The target was a bacterial carrier domain-containing protein; the sequence used may represent a single domain of it.

Target sequence: MMTDLTPAADAEARILEWLLARNPELQAIPDDMDLIESRVIDSLDFMEFVFLLEEVTGRSNLLDGVSVDAFRSLAAIRSTFLAG

Starting minibinder sequence: SELEELKREAERILKIVKRVFGAHPDPEYEKYRRMAERLKGLLQFFRNHESEMTEDQAIRWLEAYRYQMKKVLREFKRDSGGATDEDAEEVLQ

The site centred on a largely nonpolar helical stretch of the target, including Leu44, Phe46, Met47, Val50 and Phe51, bordered by acidic Glu48 and Glu54. It extended to Leu63, Val66 and Ser67 in a loop, and to neighbouring Val68. All structures and binding effects described here were predicted by computation, and none was measured experimentally. Each mutation was made in, and compared with, the reference: the best design so far, initially the starting sequence.

## Round 1: Gln68Arg

Gln68, in the binder's third helix, lay against target Met47 and hydrogen-bonded to target Glu48. Replacing it with arginine was predicted to diminish binding, and the mutation was dropped. No reliable bound structure emerged. Although arginine could in principle pair with Glu48, its charge may have been poorly suited to the surface around Met47.

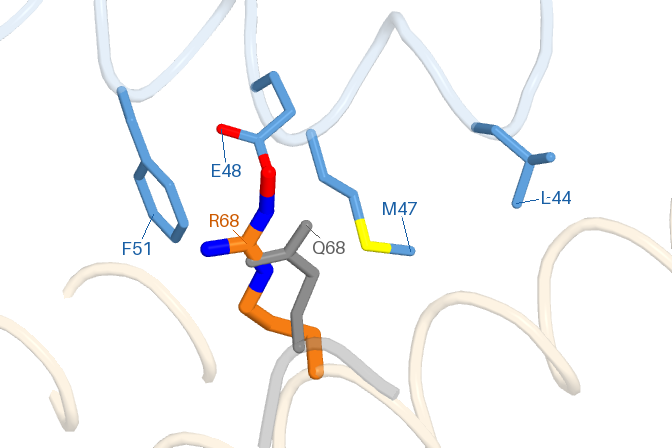
Gln68Arg, with the old side chain in gray, the new one in orange, and target Leu44, Met47, Glu48 and Phe51 in blue. Only one of the repeated predictions is pictured each time, with dashes for its possible hydrogen bonds; the text follows the consensus of the predictions, so the two can differ.

## Round 2: Gln68Glu

The same glutamine became glutamate, exchanging the amide that bonded to target Glu48 for a similarly shaped carboxylate. The predicted loss was large, and the reference stood. The binding geometry was uncertain, but repulsion from Glu48 was a plausible cause.

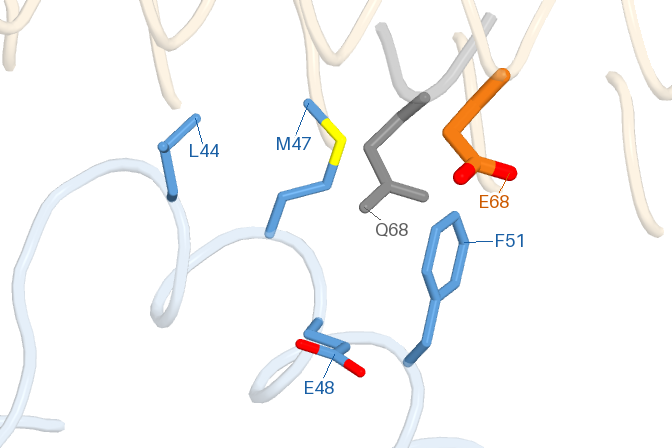
Gln68Glu with target Leu44, Met47, Glu48 and Phe51.

## Round 3: Leu42Trp

Leu42, in the binder's second helix, sat among target Phe46, Met47, Phe51 and Leu63. With tryptophan there, the modelled interaction got much weaker, so leucine stayed. The new contacts could not be assigned with confidence; the double ring was probably too bulky for this central position.

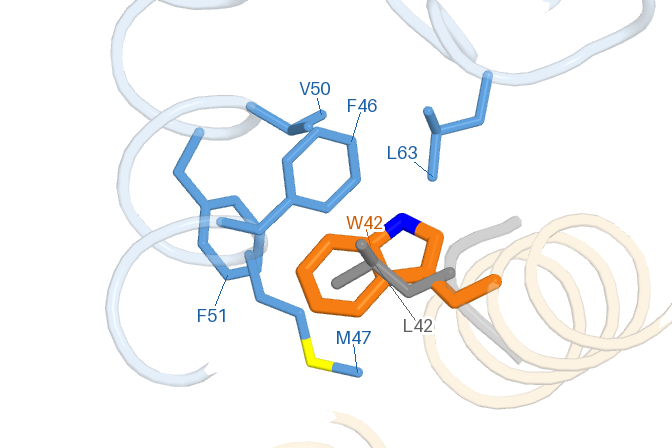
Leu42Trp with target Phe46, Met47, Val50, Phe51 and Leu63.

## Round 4: Met35Trp

Binder Met35, which rested on target Phe51 from the second helix, was changed to tryptophan. This was predicted to destabilize the complex and was not kept. No dependable arrangement was obtained, though a rigid ring may have fitted against Phe51 less readily than flexible methionine.

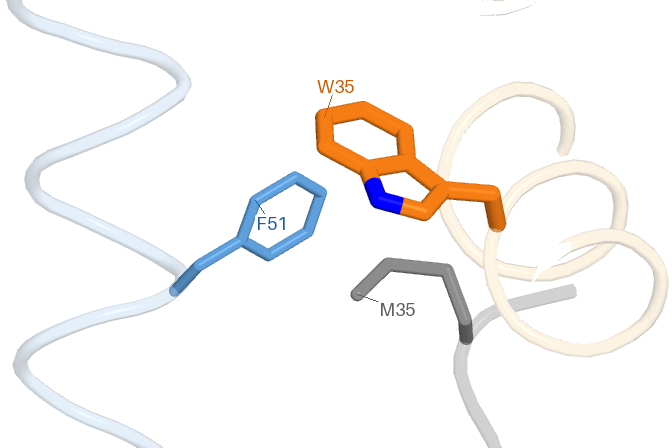
Met35Trp with target Phe51.

## Round 5: Ala64Ile

Isoleucine replaced Ala64, a third-helix binder residue touching target Leu44 and Met47. A large predicted loss followed, and alanine was retained. The binder could not be placed reliably. Alanine lets helices approach closely, and a larger, branched side chain may have held them apart.

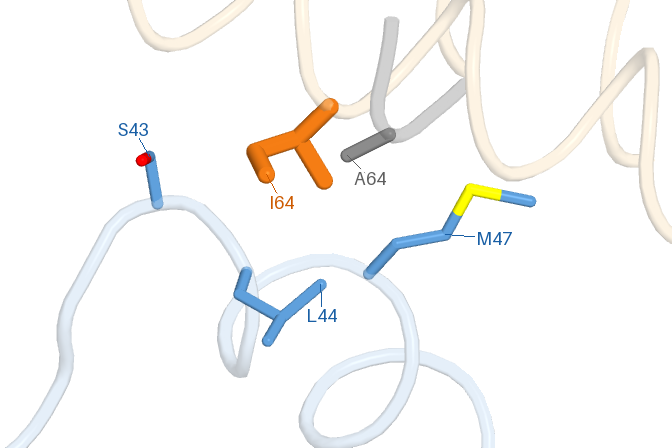
Ala64Ile with target Ser43, Leu44 and Met47.

## Round 6: Leu39Arg

Leu39, in the binder's second helix, had no consistent contact with the target. Its mutation to arginine was predicted to diminish binding sharply and was discarded. No trustworthy structure resulted, and the original contacts did not explain the effect. A charge close to the nonpolar interface was one possible cause.

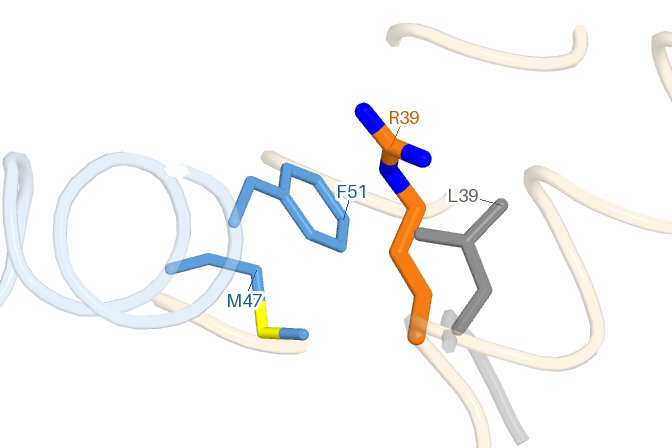
Leu39Arg with target Met47 and Phe51.

## Round 7: Tyr65Glu

Binder Tyr65, which leaned on target Met47 from the third helix, became glutamate. The modelled interaction got weaker, leaving the reference unchanged. The bound arrangement was unclear, but a short, charged side chain would presumably cover methionine less well than an aromatic ring.

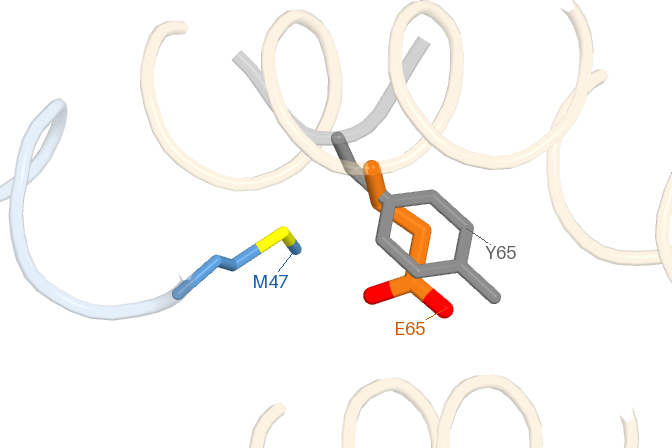
Tyr65Glu with target Met47.

## Round 8: Arg38Thr

Arg38, in the binder's second helix, touched target Phe51 and formed a salt bridge with target Glu54. Threonine in its place was predicted to boost binding, and this variant became the reference. Thr38 touched both residues and hydrogen-bonded to Glu54, while Phe51 gained contact with binder Leu39 and lost it with binder Leu42. The shorter side chain may have let the helix settle more favorably while preserving a polar partner for Glu54.

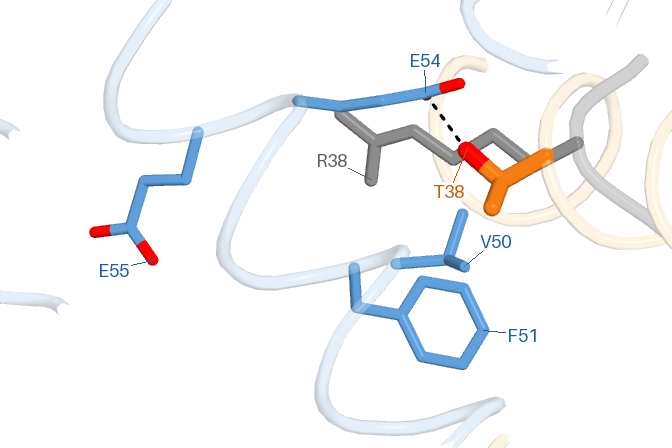
Arg38Thr with target Val50, Phe51, Glu54 and Glu55.

## Round 9: His49Lys

In the new reference, His49 of the binder's second helix touched target Ser67 and hydrogen-bonded to the backbone of target Val66. Substituting lysine was predicted to destabilize the complex greatly, so histidine remained. The new contacts were uncertain; a flexible, charged chain probably could not reproduce the compact ring's fit against the loop.

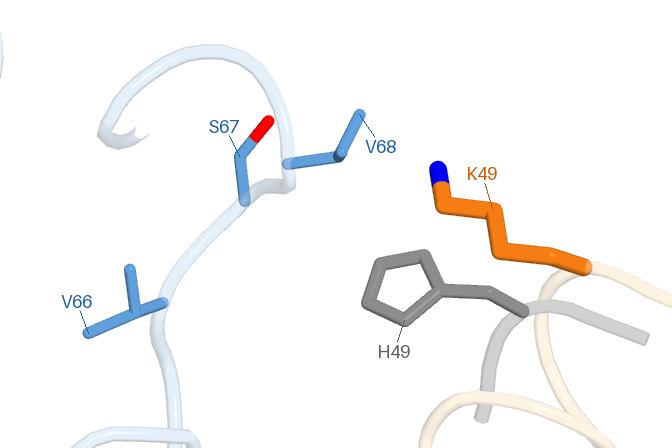
His49Lys with target Val66, Ser67 and Val68.

## Round 10: Leu42Ile

Binder Leu42, now contacting target Phe46, Met47, Val50 and Leu63, was exchanged for its isomer isoleucine. The result was a predicted gain, carried forward as Arg38Thr+Leu42Ile. Ile42 kept the same partners except Phe46, so the contacts alone did not account for the improvement. Branching nearer the backbone may have matched the surface better.

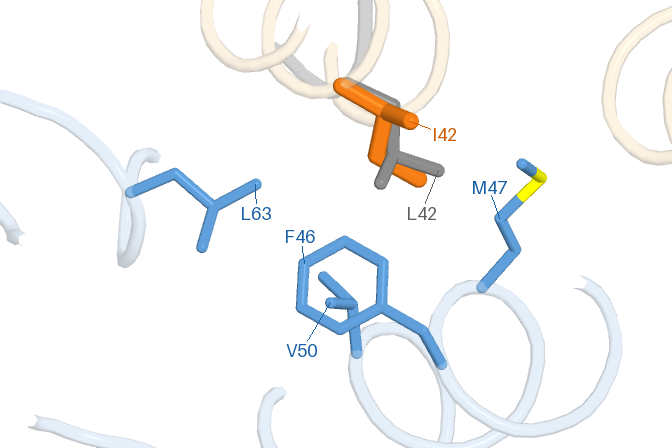
Leu42Ile with target Phe46, Met47, Val50 and Leu63.

## Round 11: Ile42Phe

Binder Ile42, seated against target Met47, Val50 and Leu63, was enlarged to phenylalanine. The modelled interaction got weaker, and isoleucine was kept. The ring preserved those contacts and added target Phe51, but binder Phe45 lost target Phe71, and binder His49 lost both its bond to target Val66 and its contact with Ser67. Extra bulk, also suspected with tryptophan, seemed to disturb the fit further along the helix.

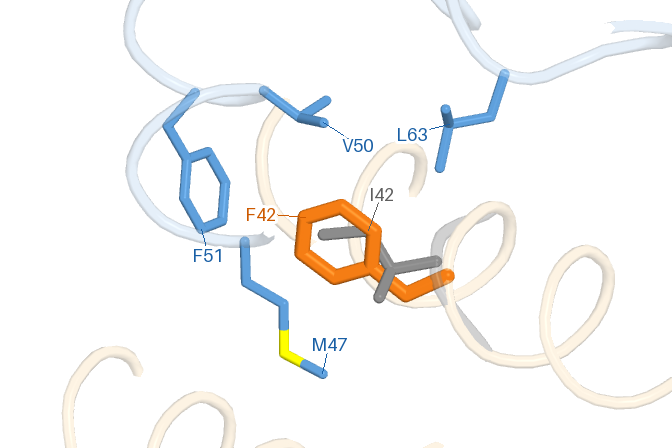
Ile42Phe with target Met47, Val50, Phe51 and Leu63.

## Round 12: Phe45Leu

Phe45, in the binder's second helix, spanned target Phe46, Leu63, Ser67, Val68 and Phe71. Changing it to leucine gave a predicted loss and was not pursued. Leu45 reached only Phe46 and Ser67. Nearby packing also shifted: binder Thr38 leaned on target Val50 instead of Glu54, binder Ile42 gained target Phe46, and binder Leu39 lost target Phe51. Leucine was apparently too small to replace the broad ring.

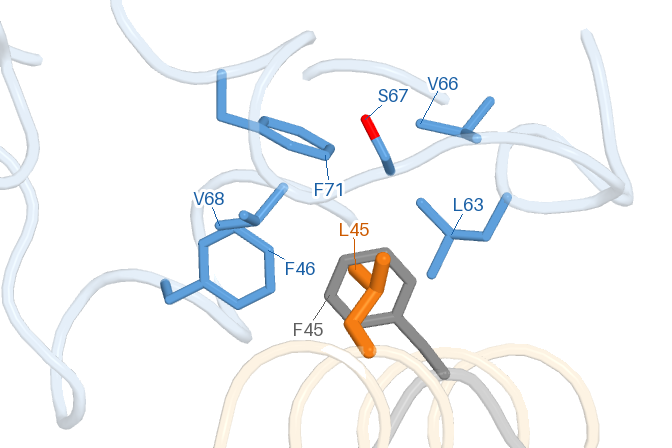
Phe45Leu with target Phe46, Leu63, Val66, Ser67, Val68 and Phe71.

## Round 13: Gln68Gly

Binder Gln68, at this stage touching target Leu44 and Met47 and bonded to Glu48, was reduced to glycine. This was predicted to diminish binding, and the reference stood. Gly68 only grazed Met47, which gained contact with binder Leu39 but lost binder Trp61. Reduced packing and glycine's low helix propensity could both have contributed.

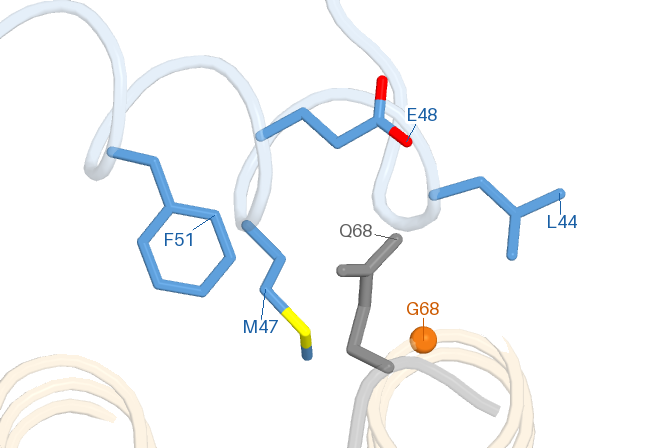
Gln68Gly with target Leu44, Met47, Glu48 and Phe51.

## Round 14: Trp61Phe

Trp61, in the binder's third helix, lay against target Ser43 and Met47. With phenylalanine there, predicted binding was essentially unchanged, and tryptophan stayed. Phe61 kept Met47 and touched target Phe46 instead of Ser43, suggesting that either aromatic ring could cover this patch.

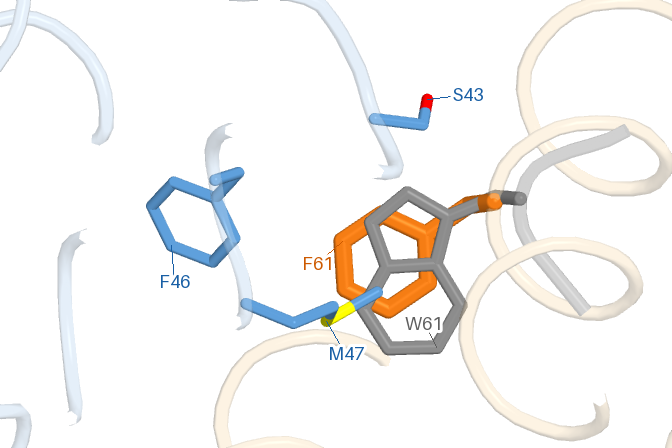
Trp61Phe with target Ser43, Phe46 and Met47.

## Round 15: Gln68Leu

Leucine replaced binder Gln68, which contacted target Leu44 and Met47 and hydrogen-bonded to Glu48. The modelled interaction got stronger, and the mutation joined the reference. Leu68 gave up the hydrogen bond, kept Leu44 and Met47 and reached target Phe51, while binder Ile42 lost target Leu63. Wider nonpolar packing probably outweighed the lost bond, consistent with the poorer showing of arginine, glutamate and glycine here.

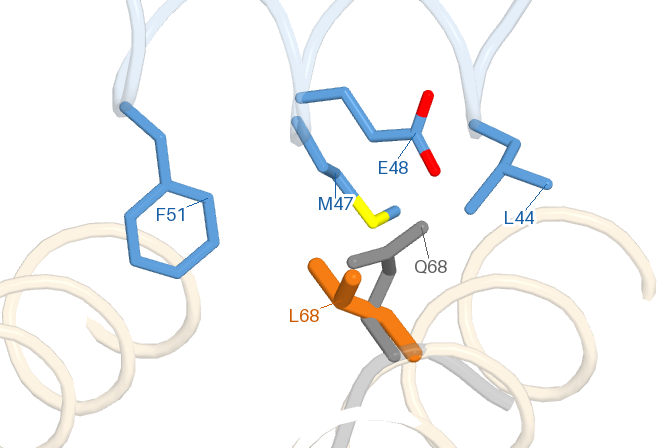
Gln68Leu with target Leu44, Met47, Glu48 and Phe51.

## Round 16: Leu68Ile

Binder Leu68, nestled against target Leu44, Met47 and Phe51, became isoleucine. The predicted stability of the complex stayed about the same, and leucine was retained. Ile68 kept Leu44 and Met47 and touched target Glu48 in place of Phe51. Nonpolar character and size seemed to matter more here than branching.

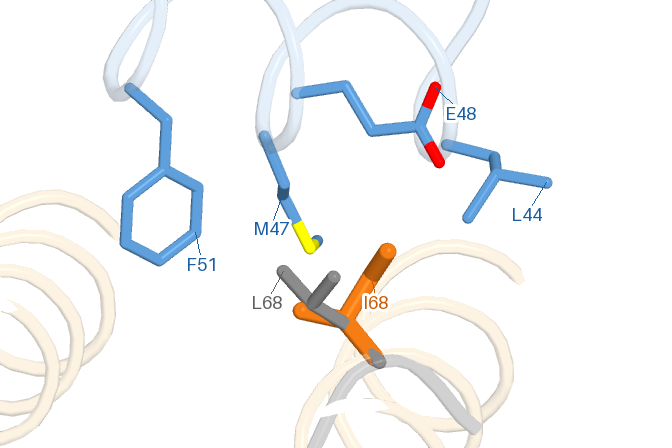
Leu68Ile with target Leu44, Met47, Glu48 and Phe51.

## Final design and target preferences

The best design was Arg38Thr+Leu42Ile+Gln68Leu, a large predicted gain over the start.

Final sequence: SELEELKREAERILKIVKRVFGAHPDPEYEKYRRMAETLKGILQFFRNHESEMTEDQAIRWLEAYRYLMKKVLREFKRDSGGATDEDAEEVLQ

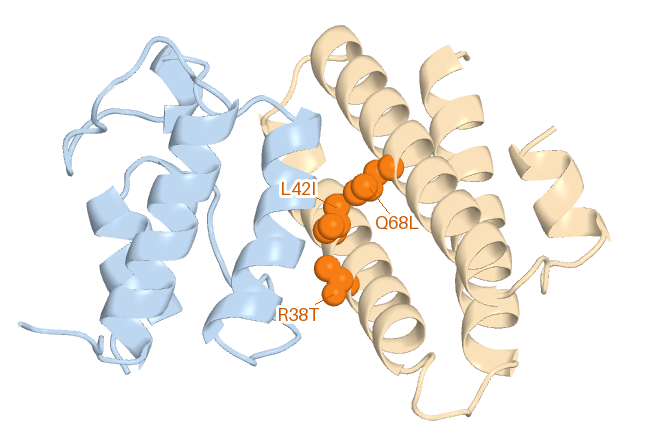
The whole final complex, with the target in pale blue, the binder in pale orange and the side chains that differ from the start as orange spheres.

The predictions favored a binder whose second and third helices closely covered the nonpolar surface around target Met47 and Phe51. At the binder's centre, they preferred isoleucine at 42, the broad ring of phenylalanine at 45, small alanine at 64, and leucine or isoleucine at 68. Binder Met35, Leu39 and Tyr65 each fared better than the single alternative tried, and either tryptophan or phenylalanine served at 61.

At the edges, the predictions favored compact hydrogen-bonding side chains: binder Thr38 for target Glu54, and binder His49 for the backbone of target Val66. The final model also placed binder Tyr67 on target Leu44 and binder Lys71 in a salt bridge with target Glu48, although neither position was varied. The binder changes to avoid, according to the predictions, were added bulk at 35, 42 or 64, smaller side chains such as leucine at 45 or glycine at 68, and the charged replacements tried at 39, 49, 65 and 68.